Scientist: The target is the transcriptional regulator MraZ: MDAKGRVSIPSKFRKYINEAANETFVMTRGIVQCIDLYPLDLWREEVLPRINQLDDFDPEESIFKRLLFEYASEDKLDSQSRLLIPKKLIEFAEIEKDVLILGQNKKIEIWNPAIYEAHKKENTLSFAEIAKQVMSNKKK

The starting nanobody, numbered sequentially along its chain, is: QLQLVESGGGLVQAGGSMRLSCAASGSVRYYLMGWHRQAPGKQRELVAAIFSDLTGYDDSVKGRFTISRDNTKNTVYLQMNSLKVEDTAVYYCARRVGLPPDSHYWGQGTQVTVSS

Colleague: All the structures and binding outcomes here are computed predictions, and none has been measured.

Scientist: How does L32→R, in the binder's CDR1, compare with the starting design?

Colleague: It is predicted to underperform by a wide margin. L32 rests against the target's E60, so arginine might seem to offer a salt bridge, but the mutant has no reliable docked structure. Perhaps the long, charged side chain cannot fit where leucine does. The starting design remains the incumbent.

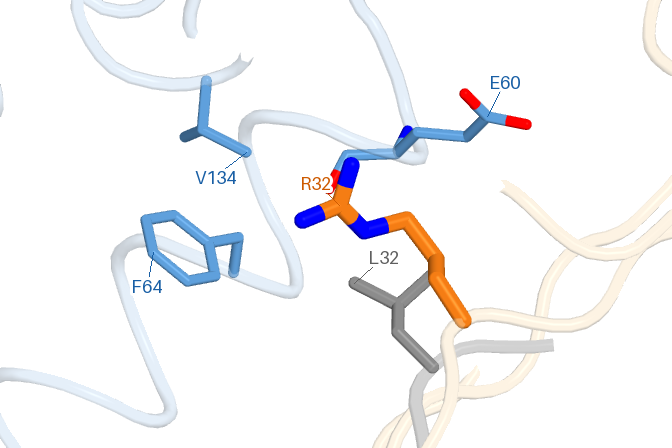
L32→R near target E60, F64 and V134, with the old side chain gray, the new one orange and the target's residues blue. These views use one predicted model apiece and draw its polar contacts as dashes; the description keeps to bonds found in a majority of the models.

Scientist: Would A49→Y, in CDR2, bind less well than the incumbent?

Colleague: Yes, far less well, by prediction. The small methyl group of A49 sits against target E60, and with tyrosine there the binder finds no convincing placement. The likely problem is too little room for a ring, and alanine stays.

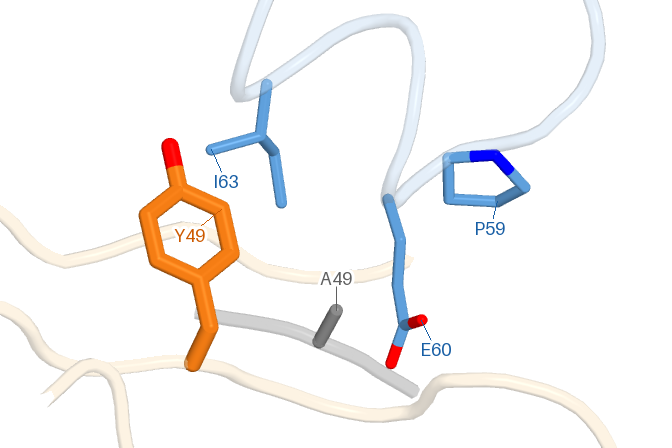
A49→Y beside target P59, E60 and I63.

Scientist: How do you rate D53→N, also in CDR2?

Colleague: Neutral, most likely, for predicted binding. D53 has no lasting contact with the target, and asparagine only grazes target L67. Removing the charge while keeping a similar polar shape seems to matter little, so the incumbent stands.

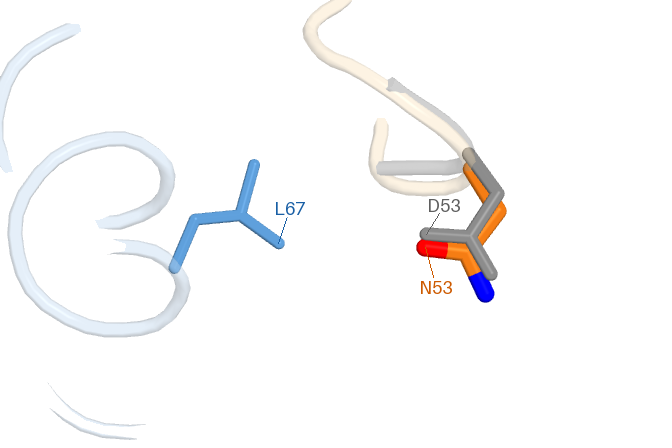
D53→N with target L67.

Scientist: What would you expect from G56→Y together with Y57→T?

Colleague: Expect much weaker binding. Both CDR2 residues lie at the fringe, G56 brushing target P59 and I63, and Y57 brushing P59. The mutant cannot be placed with confidence and is dropped. A ring replacing glycine could crowd the target's helix, or Y57 could be supporting the binder's fold, but the swaps can't be judged separately.

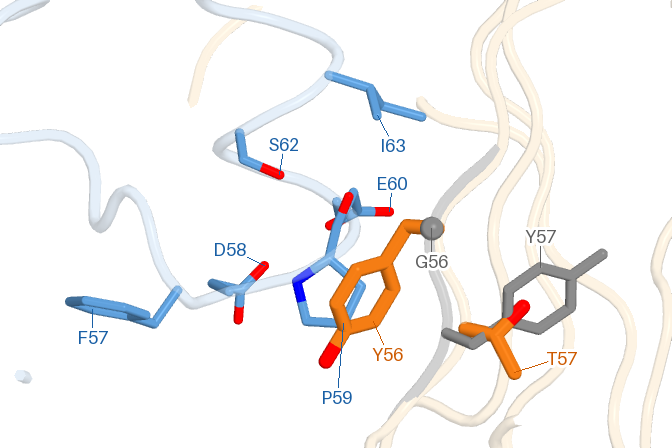
G56→Y and Y57→T laid onto the earlier design's pose, near target P59, E60 and I63.

Scientist: Is the P100→S mutant, in CDR3, worse at binding than the incumbent?

Colleague: No, it's predicted to be better, and it becomes the incumbent. P100 lies against target L54 and E61, whereas serine makes no steady contact. Nearby, binder R96 gains a salt bridge to target E61, and binder V97 and H104 settle against target V32 and E60, respectively. The loop gives up hydrogen bonds to target N137 and Q133 and contact with L125. Removing the rigid proline may let its neighbors sit more favorably.

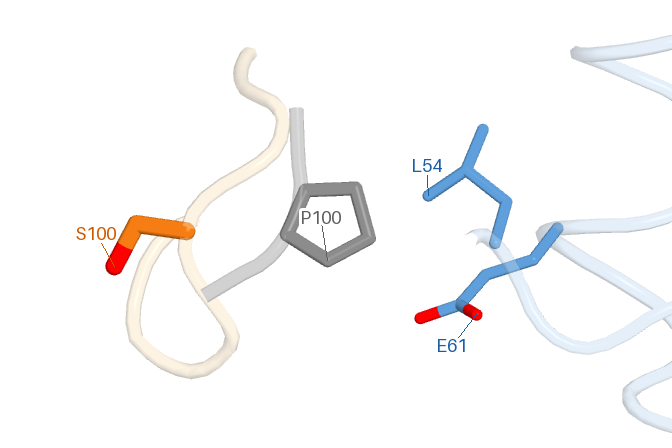
P100→S with target L54 and E61.

Scientist: How does a mutant with G26→K in CDR1 and F51→M in CDR2 compare?

Colleague: It probably underperforms the incumbent in modelled binding, so neither swap is kept. Lysine leans on target E122, which glycine only skims. Methionine retains F51's hydrophobic partners, target I31, I63, F64 and L67, but loses target R29. Despite some new contacts nearby, binder Q1 and L2 lose their backbone hydrogen bonds to target K121 and E122. Either swap could be responsible.

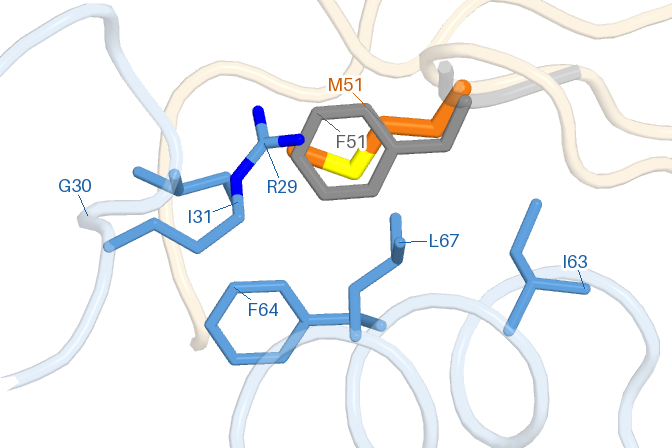
F51→M among target R29, I31, I63, F64 and L67.

Scientist: Would Y30→H, in CDR1, bind less well than the incumbent?

Colleague: No, it's expected to bind better, and it is carried forward. Histidine lies against target Q33 and F92 just as tyrosine does. Elsewhere, binder L32 reaches target I31, and binder Y105 regains target L125. The smaller ring may preserve the local fit while letting the rest of the binder settle closer.

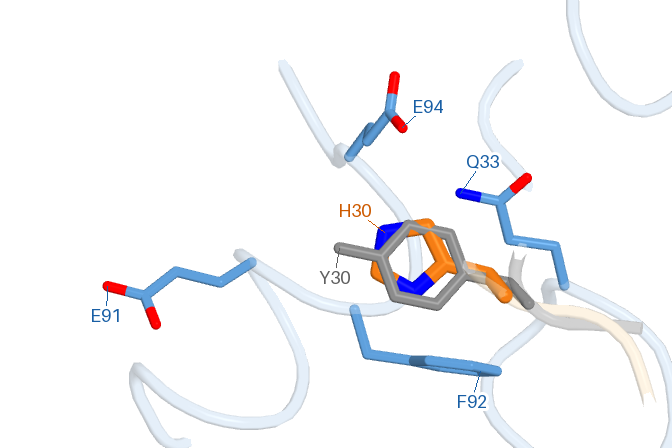
Y30→H near target Q33, E91, F92 and E94.

Scientist: How do you rate L99→W with Y105→I, both in CDR3?

Colleague: Beneficial, by prediction, and this mutant is the new incumbent. L99 touches target F64, while tryptophan spreads across target R50, I51, F64 and L68. Isoleucine at 105 contacts target N123 in place of L125, and binder V97 shifts from target V32 to N123. A broad ring filling a largely hydrophobic patch is a plausible reason, though this pair doesn't show what each swap contributes.

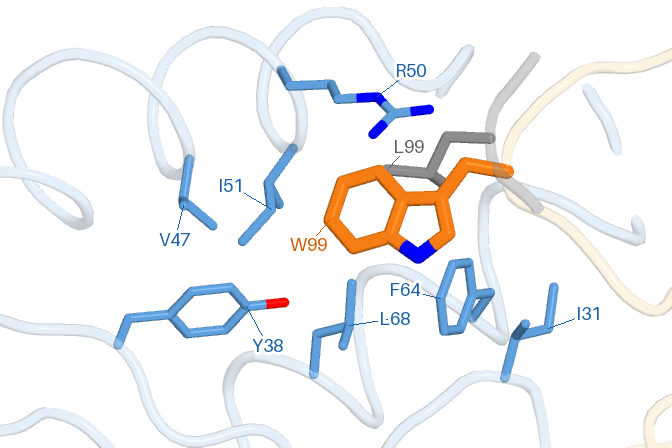
L99→W among target R50, I51, F64 and L68.

Scientist: What would you expect from G26→D in CDR1?

Colleague: Expect far weaker binding. Where glycine hardly meets target E122, aspartate presses a negative charge against it, and binder R95 loses its salt bridge to that same glutamate. Repulsion probably disturbs the pairing, and a backbone hydrogen bond gained by binder L2 evidently doesn't compensate. Glycine stays.

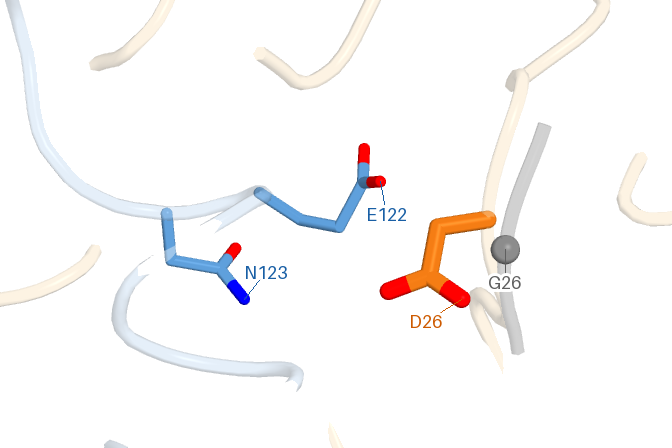
G26→D beside target E122 and N123.

Scientist: Is R95→L with I105→L, in CDR3, worse at binding than the incumbent?

Colleague: Yes, much worse in the predictions, so both are discarded. R95 forms a salt bridge with target E122 and a hydrogen bond to target N123, which I105 also touches. No dependable bound arrangement emerges for the mutant. Leucine can supply neither polar interaction, making the lost arginine my main suspect, but the swap at 105 may contribute.

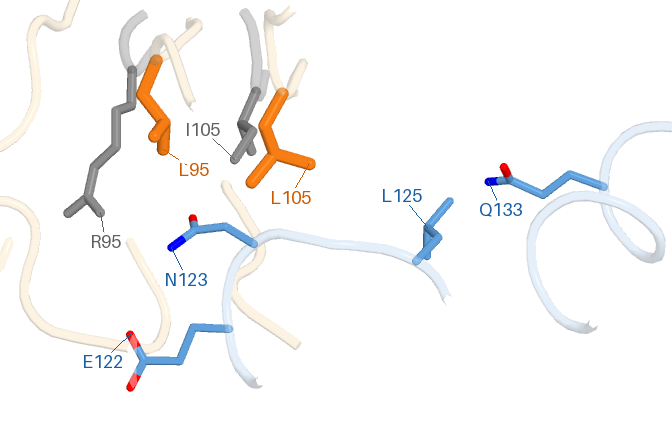
R95→L and I105→L with target E122, N123, L125 and Q133.

Scientist: How does H104→S, in the same loop, affect the binder?

Colleague: It is predicted to fall far short of the incumbent. H104 lies against target E60 and hydrogen-bonds to it, while serine holds no steady contact. Binder R96 also loses its packing against target E60 and E61 and its salt bridge to E61. Histidine stays, and it seems both to grip this acidic spot and to help position the arginine.

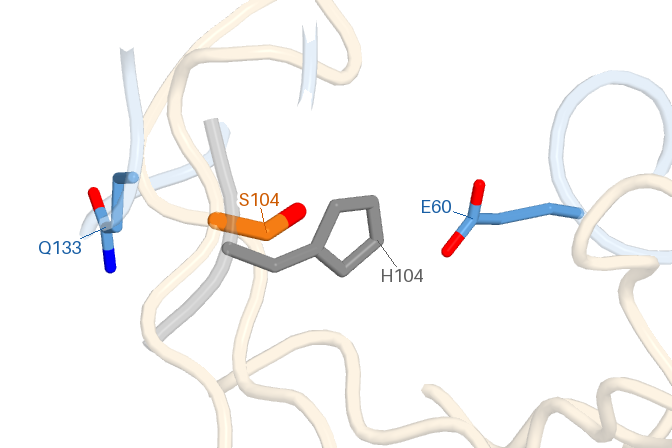
H104→S with target E60 and Q133.

Scientist: Would F51→V, in CDR2, bind less well than the incumbent?

Colleague: Yes, less well as modelled. Valine still reaches target I63 and L67 but gives up the ring's contacts with target R29, I31 and F64. Binder S52 also loses its hydrogen bond to target R29. Although binder L32 picks up F64, valine appears too small to cover this patch, and it is not kept.

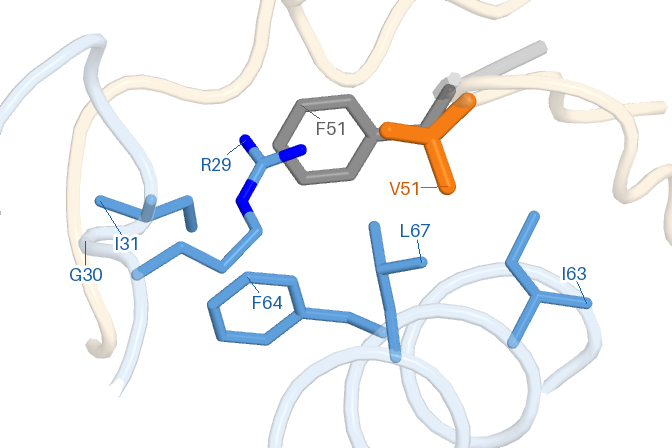
F51→V among target R29, I31, I63, F64 and L67.

Scientist: How do you rate S103→L in CDR3?

Colleague: Very harmful to predicted binding, so serine stays. S103 only brushes target Q133, whereas leucine nestles against target L125, I130 and Q133. But binder W99 loses target I51 and L68, and binder R96 loses its packing against target E61. The new contacts may pull the loop away from more valuable ones.

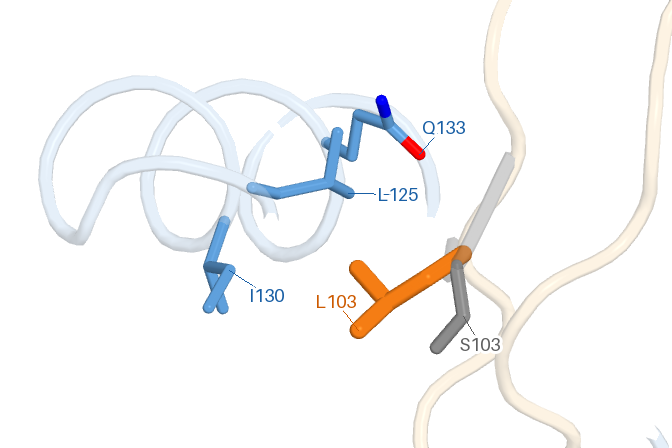
S103→L near target L125, I130 and Q133.

Scientist: What would you expect from L32→P in CDR1 plus D58→L in CDR2?

Colleague: Expect binding to weaken greatly, leaving the incumbent in place. Proline keeps L32's contact with target I31 but trades E60 for F64, while binder position 58 grazes target P59 either way. Binder H30, R96 and H104 lose packing against target F92, E61 and E60, respectively. Proline may distort the backbone beneath these loops, though its effect isn't isolated.

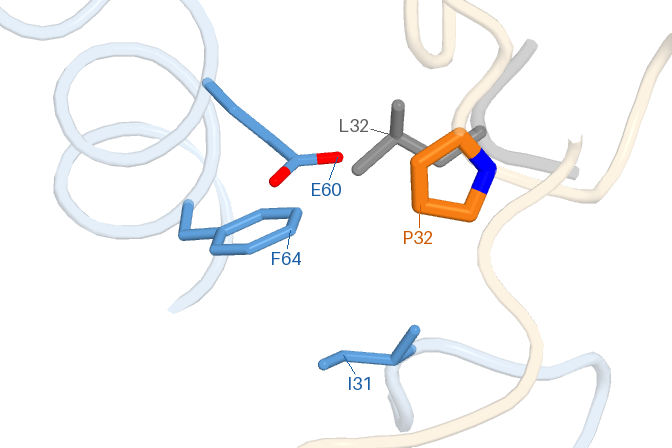
L32→P with target I31, E60 and F64.

Scientist: Is the D53→V mutant, in CDR2, worse at binding than the incumbent?

Colleague: Yes, it's computed to be far worse and is dropped. Neither residue steadily touches the target. A hydrogen bond to target R29 is lost at binder S52 and gained at binder H30, which hardly explains so large a fall. Since asparagine is tolerated in the starting design, the loop may need an aspartate-like shape more than a charge.

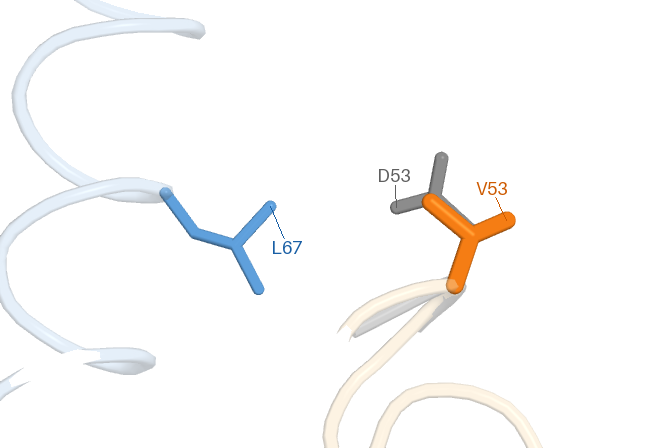
D53→V with target L67.

Scientist: How does W99→F, in CDR3, compare with the incumbent?

Colleague: It probably underperforms in predicted binding. Phenylalanine keeps target R50, I51, F64 and L68 and even adds target L54, so the partners alone don't explain the decline. Tryptophan's larger ring may fill the space more completely. This single swap supports a real contribution from W99, which stays.

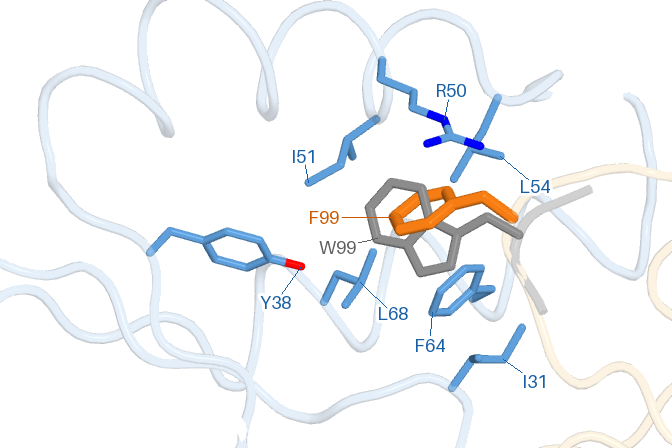
W99→F among target R50, I51, L54, F64 and L68.

Scientist: Would F51→Y, in CDR2, bind less well than the incumbent?

Colleague: Yes, much less well, by prediction. Tyrosine hydrogen-bonds to target R29 and still touches L67, but loses target I31, I63 and F64. Binder S52 also loses its hold on target R29 and L67. The hydroxyl probably suits the hydrophobic patch poorly and shifts the ring toward a polar partner. Phenylalanine stays.

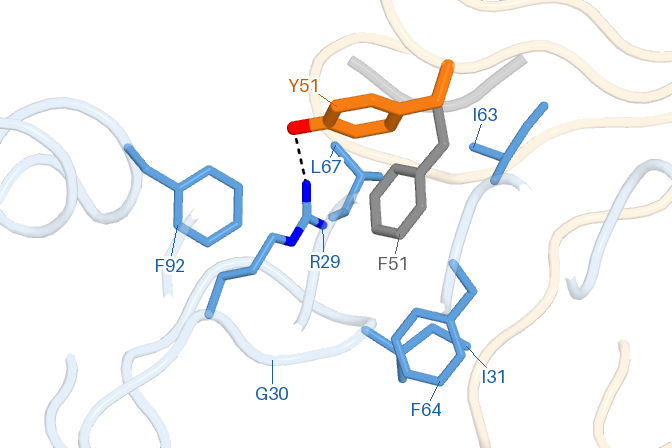
F51→Y among target R29, I31, I63, F64 and L67.

Scientist: How do you rate H30→A in CDR1?

Colleague: Strongly harmful to modelled binding, so it isn't kept. Alanine still meets target Q33 but no longer reaches F92, and binder R96 loses packing against target E61. The binder's own R29 gains a salt bridge to target E94 without rescuing the mutant. Since tyrosine and histidine both reach F92, a ring seems to matter here.

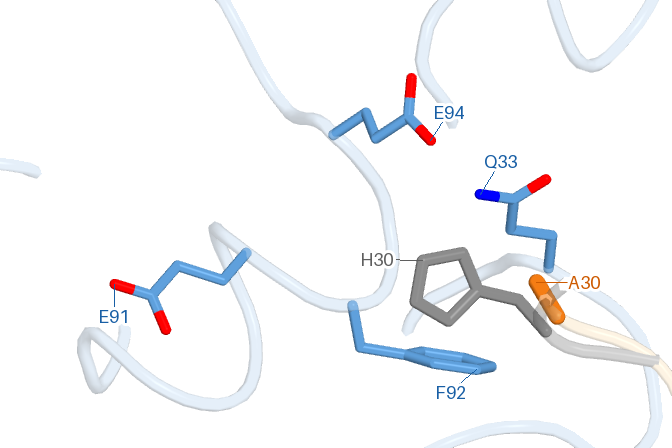
H30→A near target Q33, E91, F92 and E94.

Scientist: Which design comes out best overall?

Colleague: The one carrying Y30→H, L99→W, P100→S and Y105→I, which is predicted to bind far better than the start, with a confidently modelled interface. Its sequence is: QLQLVESGGGLVQAGGSMRLSCAASGSVRHYLMGWHRQAPGKQRELVAAIFSDLTGYDDSVKGRFTISRDNTKNTVYLQMNSLKVEDTAVYYCARRVGWSPDSHIWGQGTQVTVSS

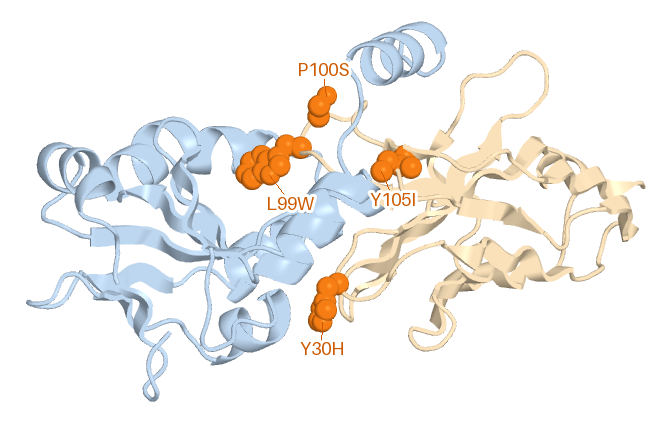
The whole final complex, with the target pale blue, the binder pale orange and the side chains that differ from the start as orange spheres.

Scientist: So what does this target want from a binder?

Colleague: The predictions favor well-fitted aromatic rings on the hydrophobic surface around target F64. At binder position 51, phenylalanine does better than valine or tyrosine, and at 99, tryptophan does better than phenylalanine. At 30, a compact histidine ring suits target Q33 and F92.

They also favor partners for the target's glutamates: binder R95 for E122, R96 for E60 and E61, and H104 for E60. Small residues are preferred at the supporting binder positions, with glycine at 26, alanine at 49, serine at 100 and 103, and aspartate or asparagine at 53.

They argue against an acid beside target E122, arginine at binder position 32, bulk at 49 or 103, and valine at 53. A swap that adds contacts of its own can still lower predicted binding when the main rings and salt bridges lose theirs.